Client: My target is an XRE family transcriptional regulator from Conexibacter, and my starting design is a nanobody.

Target sequence: MFVSNGRTPPSPLARTIRQLRRDRELSQEALANAAGVHPKHLSEIERGNKDPRASTVARLADALGVSIGELYGQPGGDEPGASG

Starting nanobody: QLQLVESGGGLVQAGGSMRLSCAASGTRYIARMGWHRQAPGKQRELVARIAANTIEYDDSVKGRFTISRDNTKNTVYLQMNSLKVEDTAVYYCAAEVVGRLSSPSGFLSYWGQGTQVTVSS

Predicted starting complex, target first:
Amino acid sequence: MFVSNGRTPPSPLARTIRQLRRDRELSQEALANAAGVHPKHLSEIERGNKDPRASTVARLADALGVSIGELYGQPGGDEPGASG
Amino acid sequence: QLQLVESGGGLVQAGGSMRLSCAASGTRYIARMGWHRQAPGKQRELVARIAANTIEYDDSVKGRFTISRDNTKNTVYLQMNSLKVEDTAVYYCAAEVVGRLSSPSGFLSYWGQGTQVTVSS
Repeated sequence: MFVSNGRTPPSPLARTIRQLRRDRELSQEALANAAGVHPKHLSEIERGNKDPRASTVARLADALGVSIGELYGQPGGDEPGASG
Repeated sequence: QLQLVESGGGLVQAGGSMRLSCAASGTRYIARMGWHRQAPGKQRELVARIAANTIEYDDSVKGRFTISRDNTKNTVYLQMNSLKVEDTAVYYCAAEVVGRLSSPSGFLSYWGQGTQVTVSS
């Protein structure tokens, strides 16, 4: 049986960017243009073929409407609110 | 479709303060929101813009204006302090969304109707 749990998973950043983009029904071209990156570069980032610079990650996060922490799997900030 | 409703404009004395608000309604997420202004006879110019991770101000308002955003209500605020006569303009709320899979690439901009801010000496 194939099991992938014993190795570092593929770039979580790449998967999160792709998931958020798809959830928002955005083409790679639309997201790339909004983030000021070439569509080819976004395609390579989403496939895990290139590690984006921090500035590129910030622009992608802004275009997707999420914090940088959310791209890395953090729940939007510090602690949940008291009413939460 | 996205609708923007500005409020908070009016007349204020130089040195005074005013707060503008803009509420966006619709089902689309919003990547960036901001304020632009247009003085009589001039082009519309960026005042402040806020995204999830970045804030940008025009140099002429730095230290006097503060933009903030309540993402739970898609509402942006512009706190304007130490107002000057040169701040007199129509202030427009703007919201930017990224186009959908079958839409044109890049940002789509939505604009409010504008609210007059008049600063008297």

How does it sit on the target?

Consultant: It has no reliably predicted position, so no starting contacts can be assigned. All the structures and binding effects we discuss are computed, not measured in a laboratory. Residues are numbered sequentially along each chain, without an antibody scheme, and each step is compared with the parent, meaning the best design so far.

Client: If the binder carried A52H+G106W, would its predicted binding get stronger?

Consultant: No, it would be expected to weaken. Small residues in the binder's CDR2 and CDR3 loops give way to bulky rings. Neither version settles on the target, so contacts cannot explain the loss.

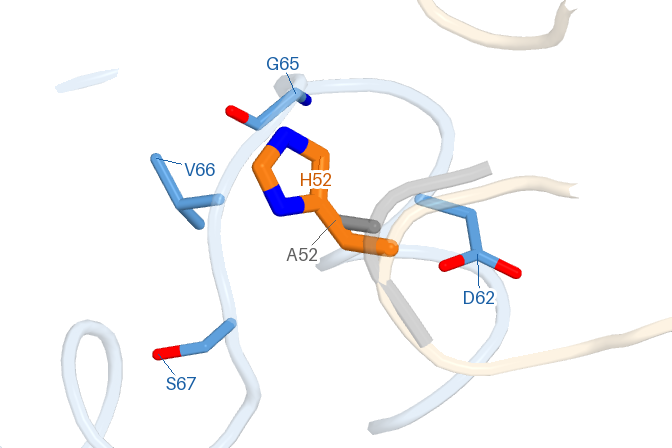
A52H is shown with target Asp62, Gly65, Val66 and Ser67, with the old side chain gray, the new one orange and the target's residues blue. Throughout, dashed lines are the polar contacts of just the one model drawn; some don't hold up in repeat predictions, and the text doesn't count them.

Client: Does N53K+G106F do anything to binding at all?

Consultant: Yes, it is predicted to weaken it. CDR2 gains a long, positive side chain, and CDR3 trades a flexible glycine for an aromatic ring. The binder's placement stays uncertain, and so does the cause.

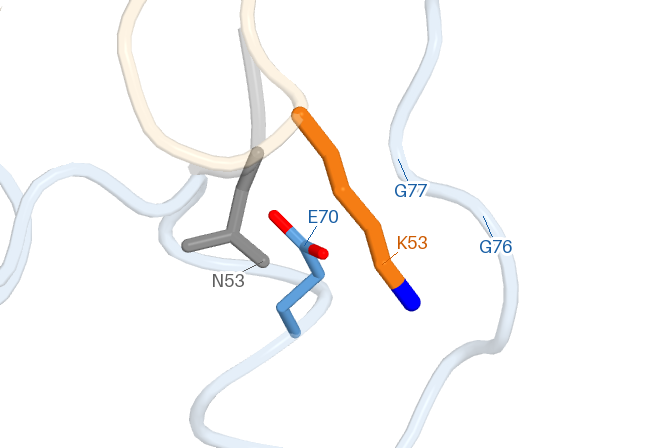
N53K is shown with target Glu70, Gly76 and Gly77, with the old binder laid onto the new pose.

Client: Does T54H+G106H make this a weaker binder?

Consultant: Yes, weaker in the prediction, with no defined interface for either new histidine. All three pairs that put a ring at binder position 106 fare worse. CDR3 may need glycine's small size or flexibility there, but each pair also alters CDR2.

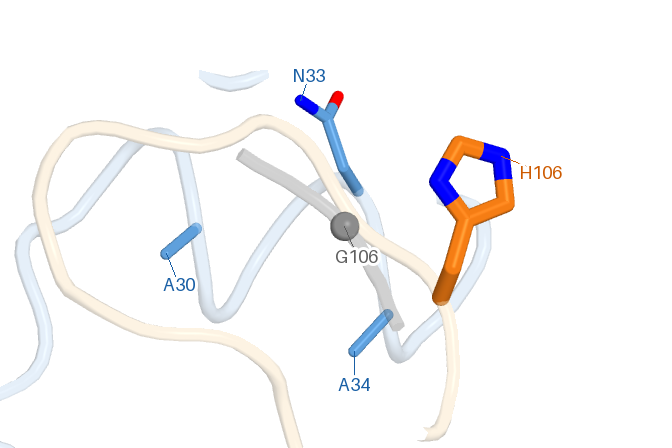
G106H is shown with target Ala30, Asn33 and Ala34.

Client: What does T54N+G99M do to affinity?

Consultant: It lowers the predicted affinity. CDR2 exchanges a hydroxyl for an amide, and CDR3 gains a long, hydrophobic methionine. Without a dependable pose, I cannot tie either to a target residue.

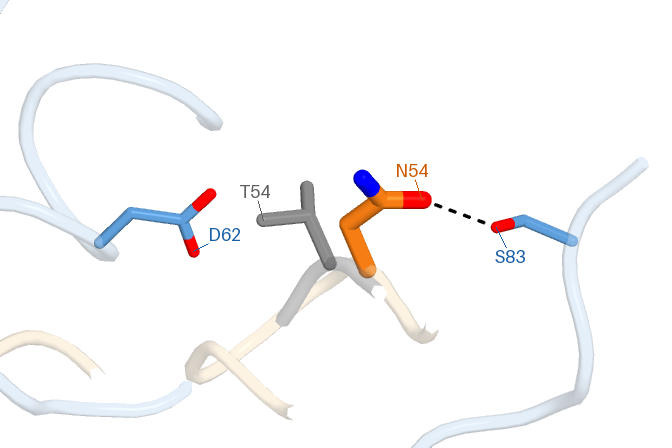
T54N is shown with target Asp62 and Ser83.

Client: Does the A31D+R100K variant lose or gain affinity relative to the parent?

Consultant: It is predicted to lose affinity. Asp31 brings a negative charge into CDR1, while Lys100 keeps the positive charge in CDR3 but offers fewer hydrogen-bond donors than arginine. There are no trustworthy contacts to show which matters.

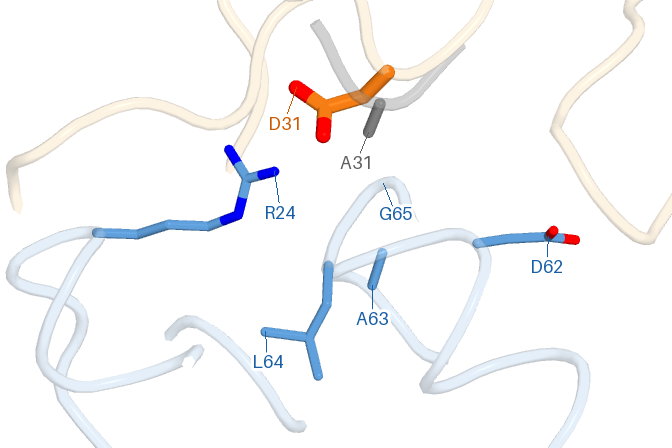
A31D is shown with target Arg24, Asp62, Ala63, Leu64 and Gly65.

Client: With Y29F+V98A, would binding get stronger?

Consultant: No, predicted binding stays about the same. CDR1 loses a hydroxyl and a CDR3 side chain shrinks, but with the binder still unplaced, this says little about what an interface would need. The starting design remains the parent.

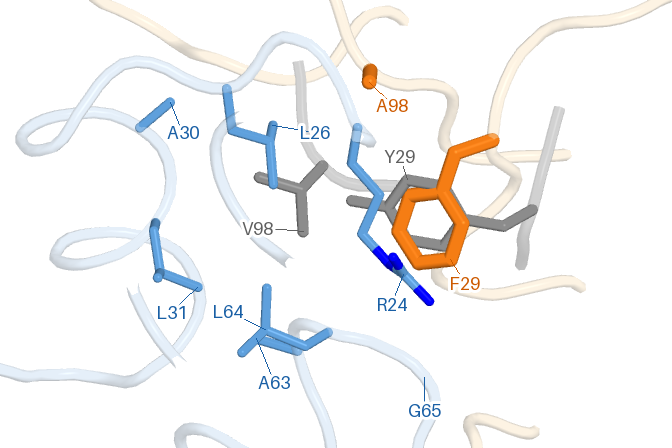
Y29F+V98A is shown with target residues including Arg24, Leu26, Ala30 and Ala63.

Client: Does A52T+T54Y affect binding at all?

Consultant: Yes, it weakens the modelled binding. Both substitutions enlarge CDR2 side chains, one with a branch near the backbone and one with a ring. No clear pose emerges to explain the result.

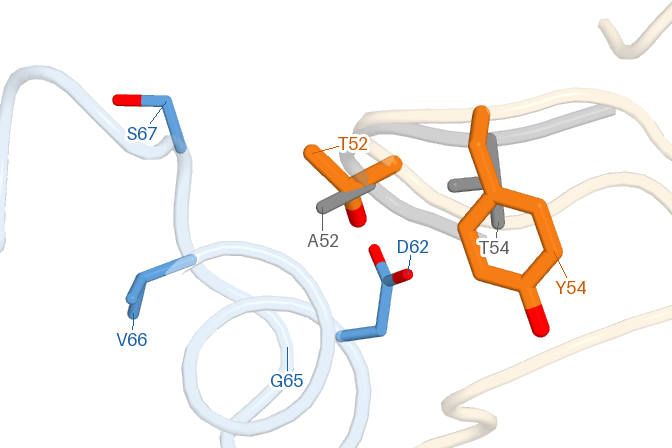
A52T+T54Y is shown with target Asp62, Gly65, Val66 and Ser67.

Client: Does Y29N+N53Y make the nanobody a weaker binder?

Consultant: Yes, it is expected to be weaker. An aromatic ring leaves CDR1 and another enters CDR2, and the binding site remains unresolved. The parent is unchanged.

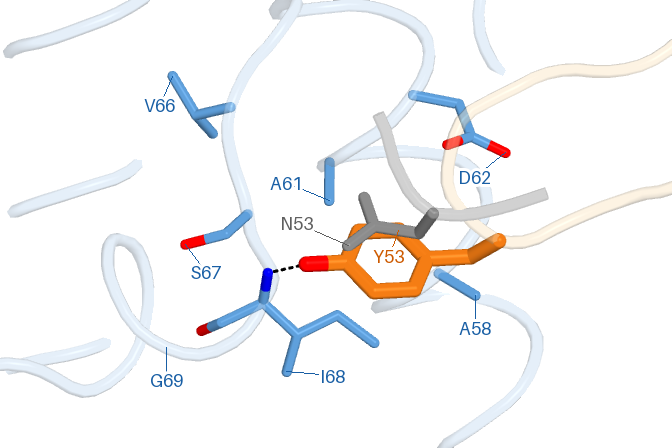
N53Y is shown with target residues including Asp62, Val66, Ser67 and Ile68.

Client: What does A52P+S103V do to the binder's affinity?

Consultant: It raises the predicted affinity, and this variant becomes the parent. The nanobody now takes a defined position, with Pro52 in CDR2 resting against target Asp62, Gly65 and Val66, where a helix runs into a loop. Val103 in CDR3 makes no consistent contact.

Proline restricts the backbone and may hold CDR2 in a shape that fits this turn, which the histidine and threonine tried earlier would be less able to do. The contacts point toward Pro52, but the step does not separate it from Val103.

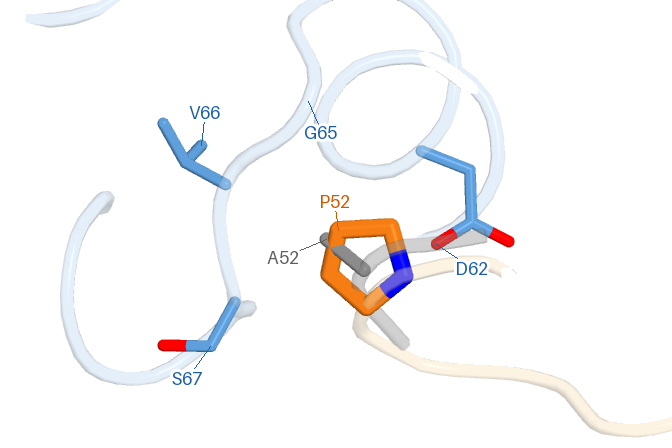
A52P is shown with target Asp62, Gly65, Val66 and Ser67.

Client: Does Y29I+F107V lose or gain affinity against that parent?

Consultant: It loses a great deal of predicted affinity. In the parent, Tyr29 in CDR1 lies against target Arg24 and Leu64, and Phe107 in CDR3 covers target Ala34. With both rings replaced by smaller, branched side chains, the pose is no longer reliable. Lost reach and packing surface are plausible causes, though either substitution could be responsible.

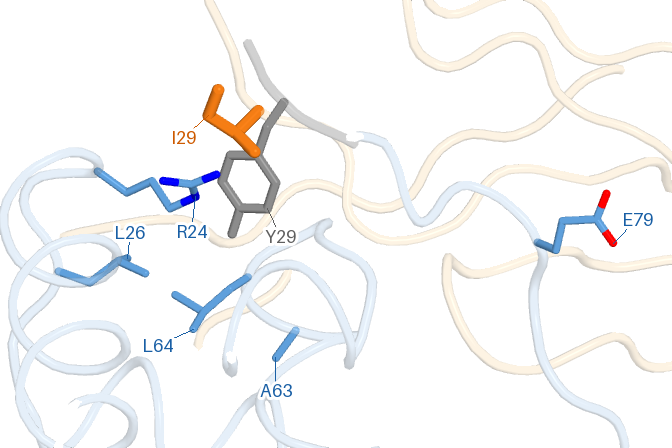
Y29I is shown with target Arg24, Leu26, Ala63, Leu64 and Glu79.

Client: If the binder carried P104A+F107M, would it bind more strongly?

Consultant: No, it is predicted to bind more weakly. The parent's Pro104 only grazes target Asn33, while its Phe107 meets Ala34, and the variant has no settled placement. Both pairs that remove Phe107 lose the pose, suggesting that its flat ring suits the helix surface at this small alanine. Losing proline could also loosen CDR3.

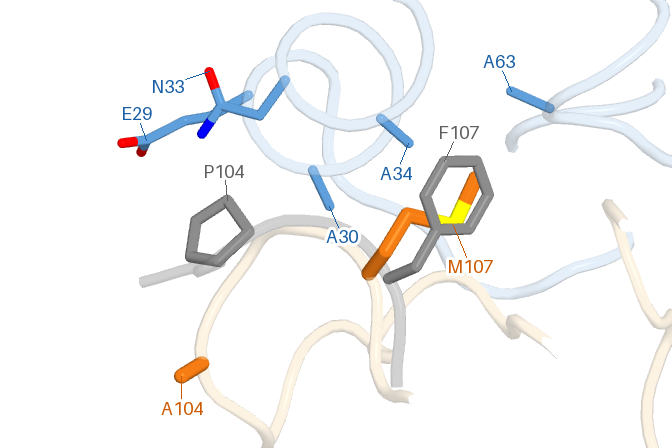
P104A+F107M is shown with target Glu29, Ala30, Asn33, Ala34 and Ala63.

Client: Does Y29V+I30V do anything to binding?

Consultant: Not really, it is neutral in the prediction, and the parent stays. In CDR1, Val29 keeps tyrosine's contact with target Arg24 but loses Leu64, while Val30 brushes target Gly65 just as isoleucine does. A ring at position 29 thus seems dispensable, which shifts suspicion for the Y29I+F107V loss toward position 107.

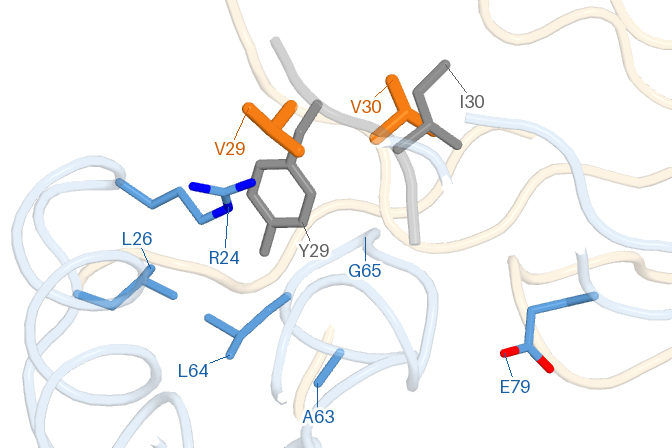
Y29V+I30V is shown with target residues including Arg24, Leu64 and Gly65.

Client: Does A31S+G99P make it a weaker binder?

Consultant: No, a stronger one by prediction, and both substitutions carry forward. Binder Ala31 already touches target Ala63, and Ser31 keeps that contact while adding a hydrogen bond to the Ala63 backbone. A small hydroxyl suits the end of a helix, where backbone groups often lack partners.

Position 99 only skims target Leu26 and Ala30, as either glycine or proline, but proline may stiffen CDR3. The gain could come from either effect or both.

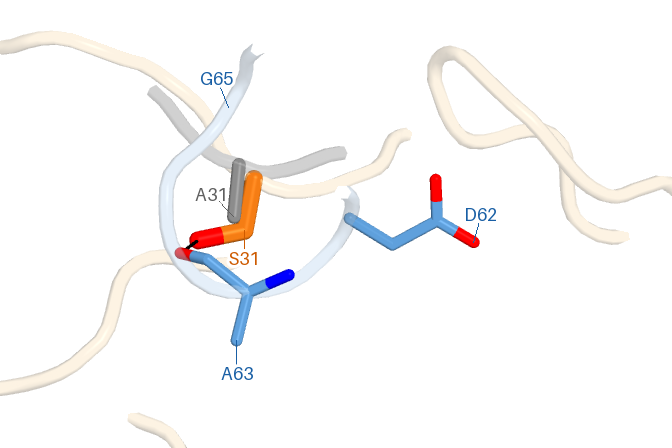
A31S is shown with target Asp62, Ala63 and Gly65.

Client: What does Y29F+A51G do to affinity?

Consultant: It lowers the computed affinity sharply. Binder Phe29 keeps tyrosine's contact with target Arg24 but loses Leu64. In CDR2, Ala51 sits against target Asp62, whereas Gly51 makes no lasting contact, and the hydrogen bond from binder Thr54 to Asp62 disappears too.

Since the valine variant gives up Leu64 without evident cost, A51G is the likelier cause, although it is not tested alone. Removing the methyl group may both leave a gap and let the loop move.

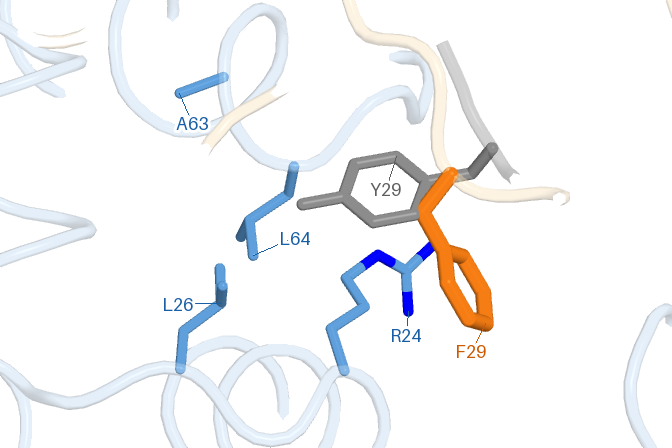
Y29F is shown with target Arg24, Leu26, Ala63 and Leu64.

Client: Does S102P+L108V lose or gain affinity relative to the parent?

Consultant: It gains predicted affinity and becomes the parent. In CDR3, Ser102 lies against target Glu29 and Ala30 and hydrogen-bonds to Asn33. Pro102 keeps the packing but gives up that bond, and neither leucine nor valine at binder position 108 has a stable target contact. The contacts alone do not explain the gain, though a stiffer loop might have less freedom to lose on binding.

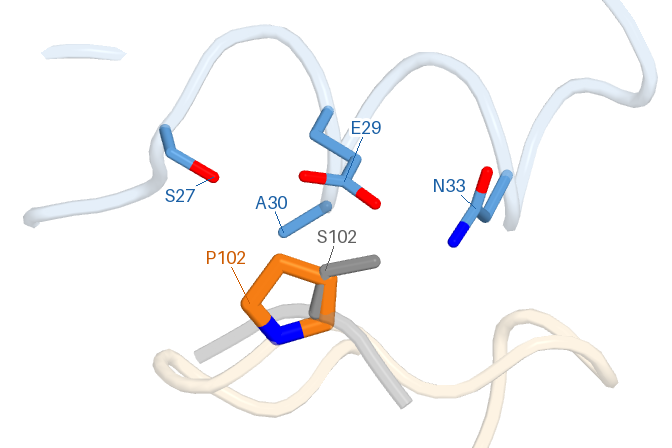
S102P is shown with target Ser27, Glu29, Ala30 and Asn33.

Client: Would binding get stronger with S31F+T54E?

Consultant: No, it is predicted to become far weaker. The parent's Ser31 hydrogen-bonds to the backbone of target Ala63, and its Thr54 to Asp62, while the variant has no dependable pose. Phenylalanine is probably too large for serine's place, and glutamate would bring a negative charge close to Asp62. Either could disrupt the fit.

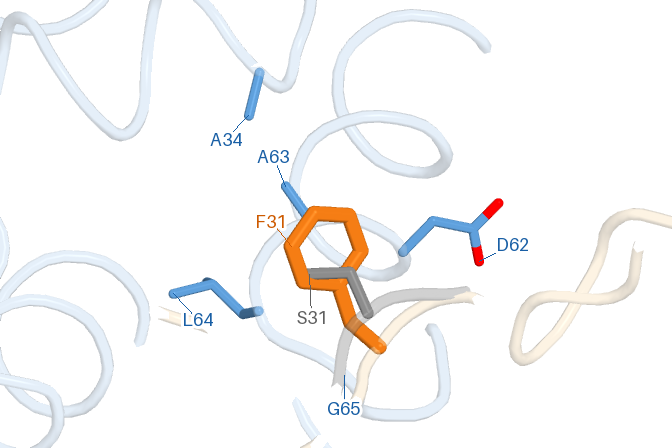
S31F is shown with target Ala34, Asp62, Ala63, Leu64 and Gly65, with the variant laid onto the parent's pose.

Client: Which design comes out best overall?

Consultant: The one carrying A31S+A52P+G99P+S102P+S103V+L108V. Its predicted binding is far better than the starting design's, with moderate confidence in the modelled interface.

Final nanobody: QLQLVESGGGLVQAGGSMRLSCAASGTRYISRMGWHRQAPGKQRELVARIAPNTIEYDDSVKGRFTISRDNTKNTVYLQMNSLKVEDTAVYYCAAEVVPRLPVPSGFVSYWGQGTQVTVSS

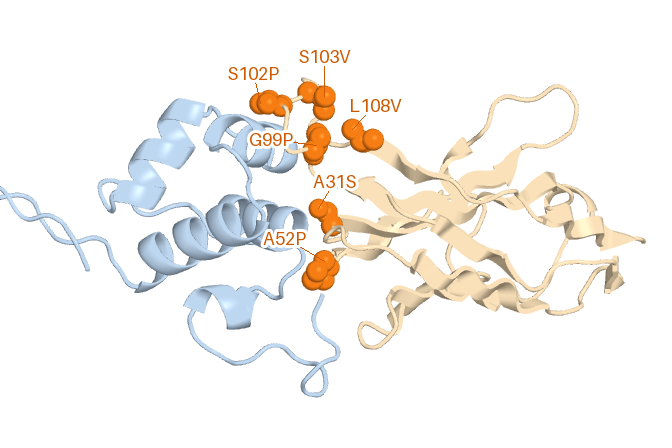
The whole final complex is shown with the target pale blue, the binder pale orange and the side chains that differ from the start as orange spheres.

Client: So what does this target want from a binder?

Consultant: The predictions favor compact side chains around target Asp62, Ala63 and the following loop. Binder Ala51 and Pro52 supply close packing, while Ser31 and Thr54 supply small hydroxyls for the Ala63 backbone and Asp62, respectively. Binder Asn53, with its neutral amide, hydrogen-bonds to Asp62 and to the backbone of target Val66 and Ile68.

On the neighboring patch, they favor a largely hydrophobic CDR3. Its Val98 nestles among target Leu26, Ala30, Ala34 and Ala63, its Pro102 meets Glu29 and Ala30, and its aromatic Phe107 covers Ala34. Binder Arg100 adds a salt bridge to target Glu25, and in the final design the backbone of binder Val103 hydrogen-bonds to Asn33. Binder Tyr29 touches target Arg24 and Gly84, but its position appears more tolerant.

Every improving pair introduces a proline, which suggests a benefit from loops held in shape, although no substitution is tested alone. The same caution applies to what the predictions disfavor in the binder: bulk or negative charge at positions 31 and 54, glycine at 51, rings at 106, and loss of the ring at 107.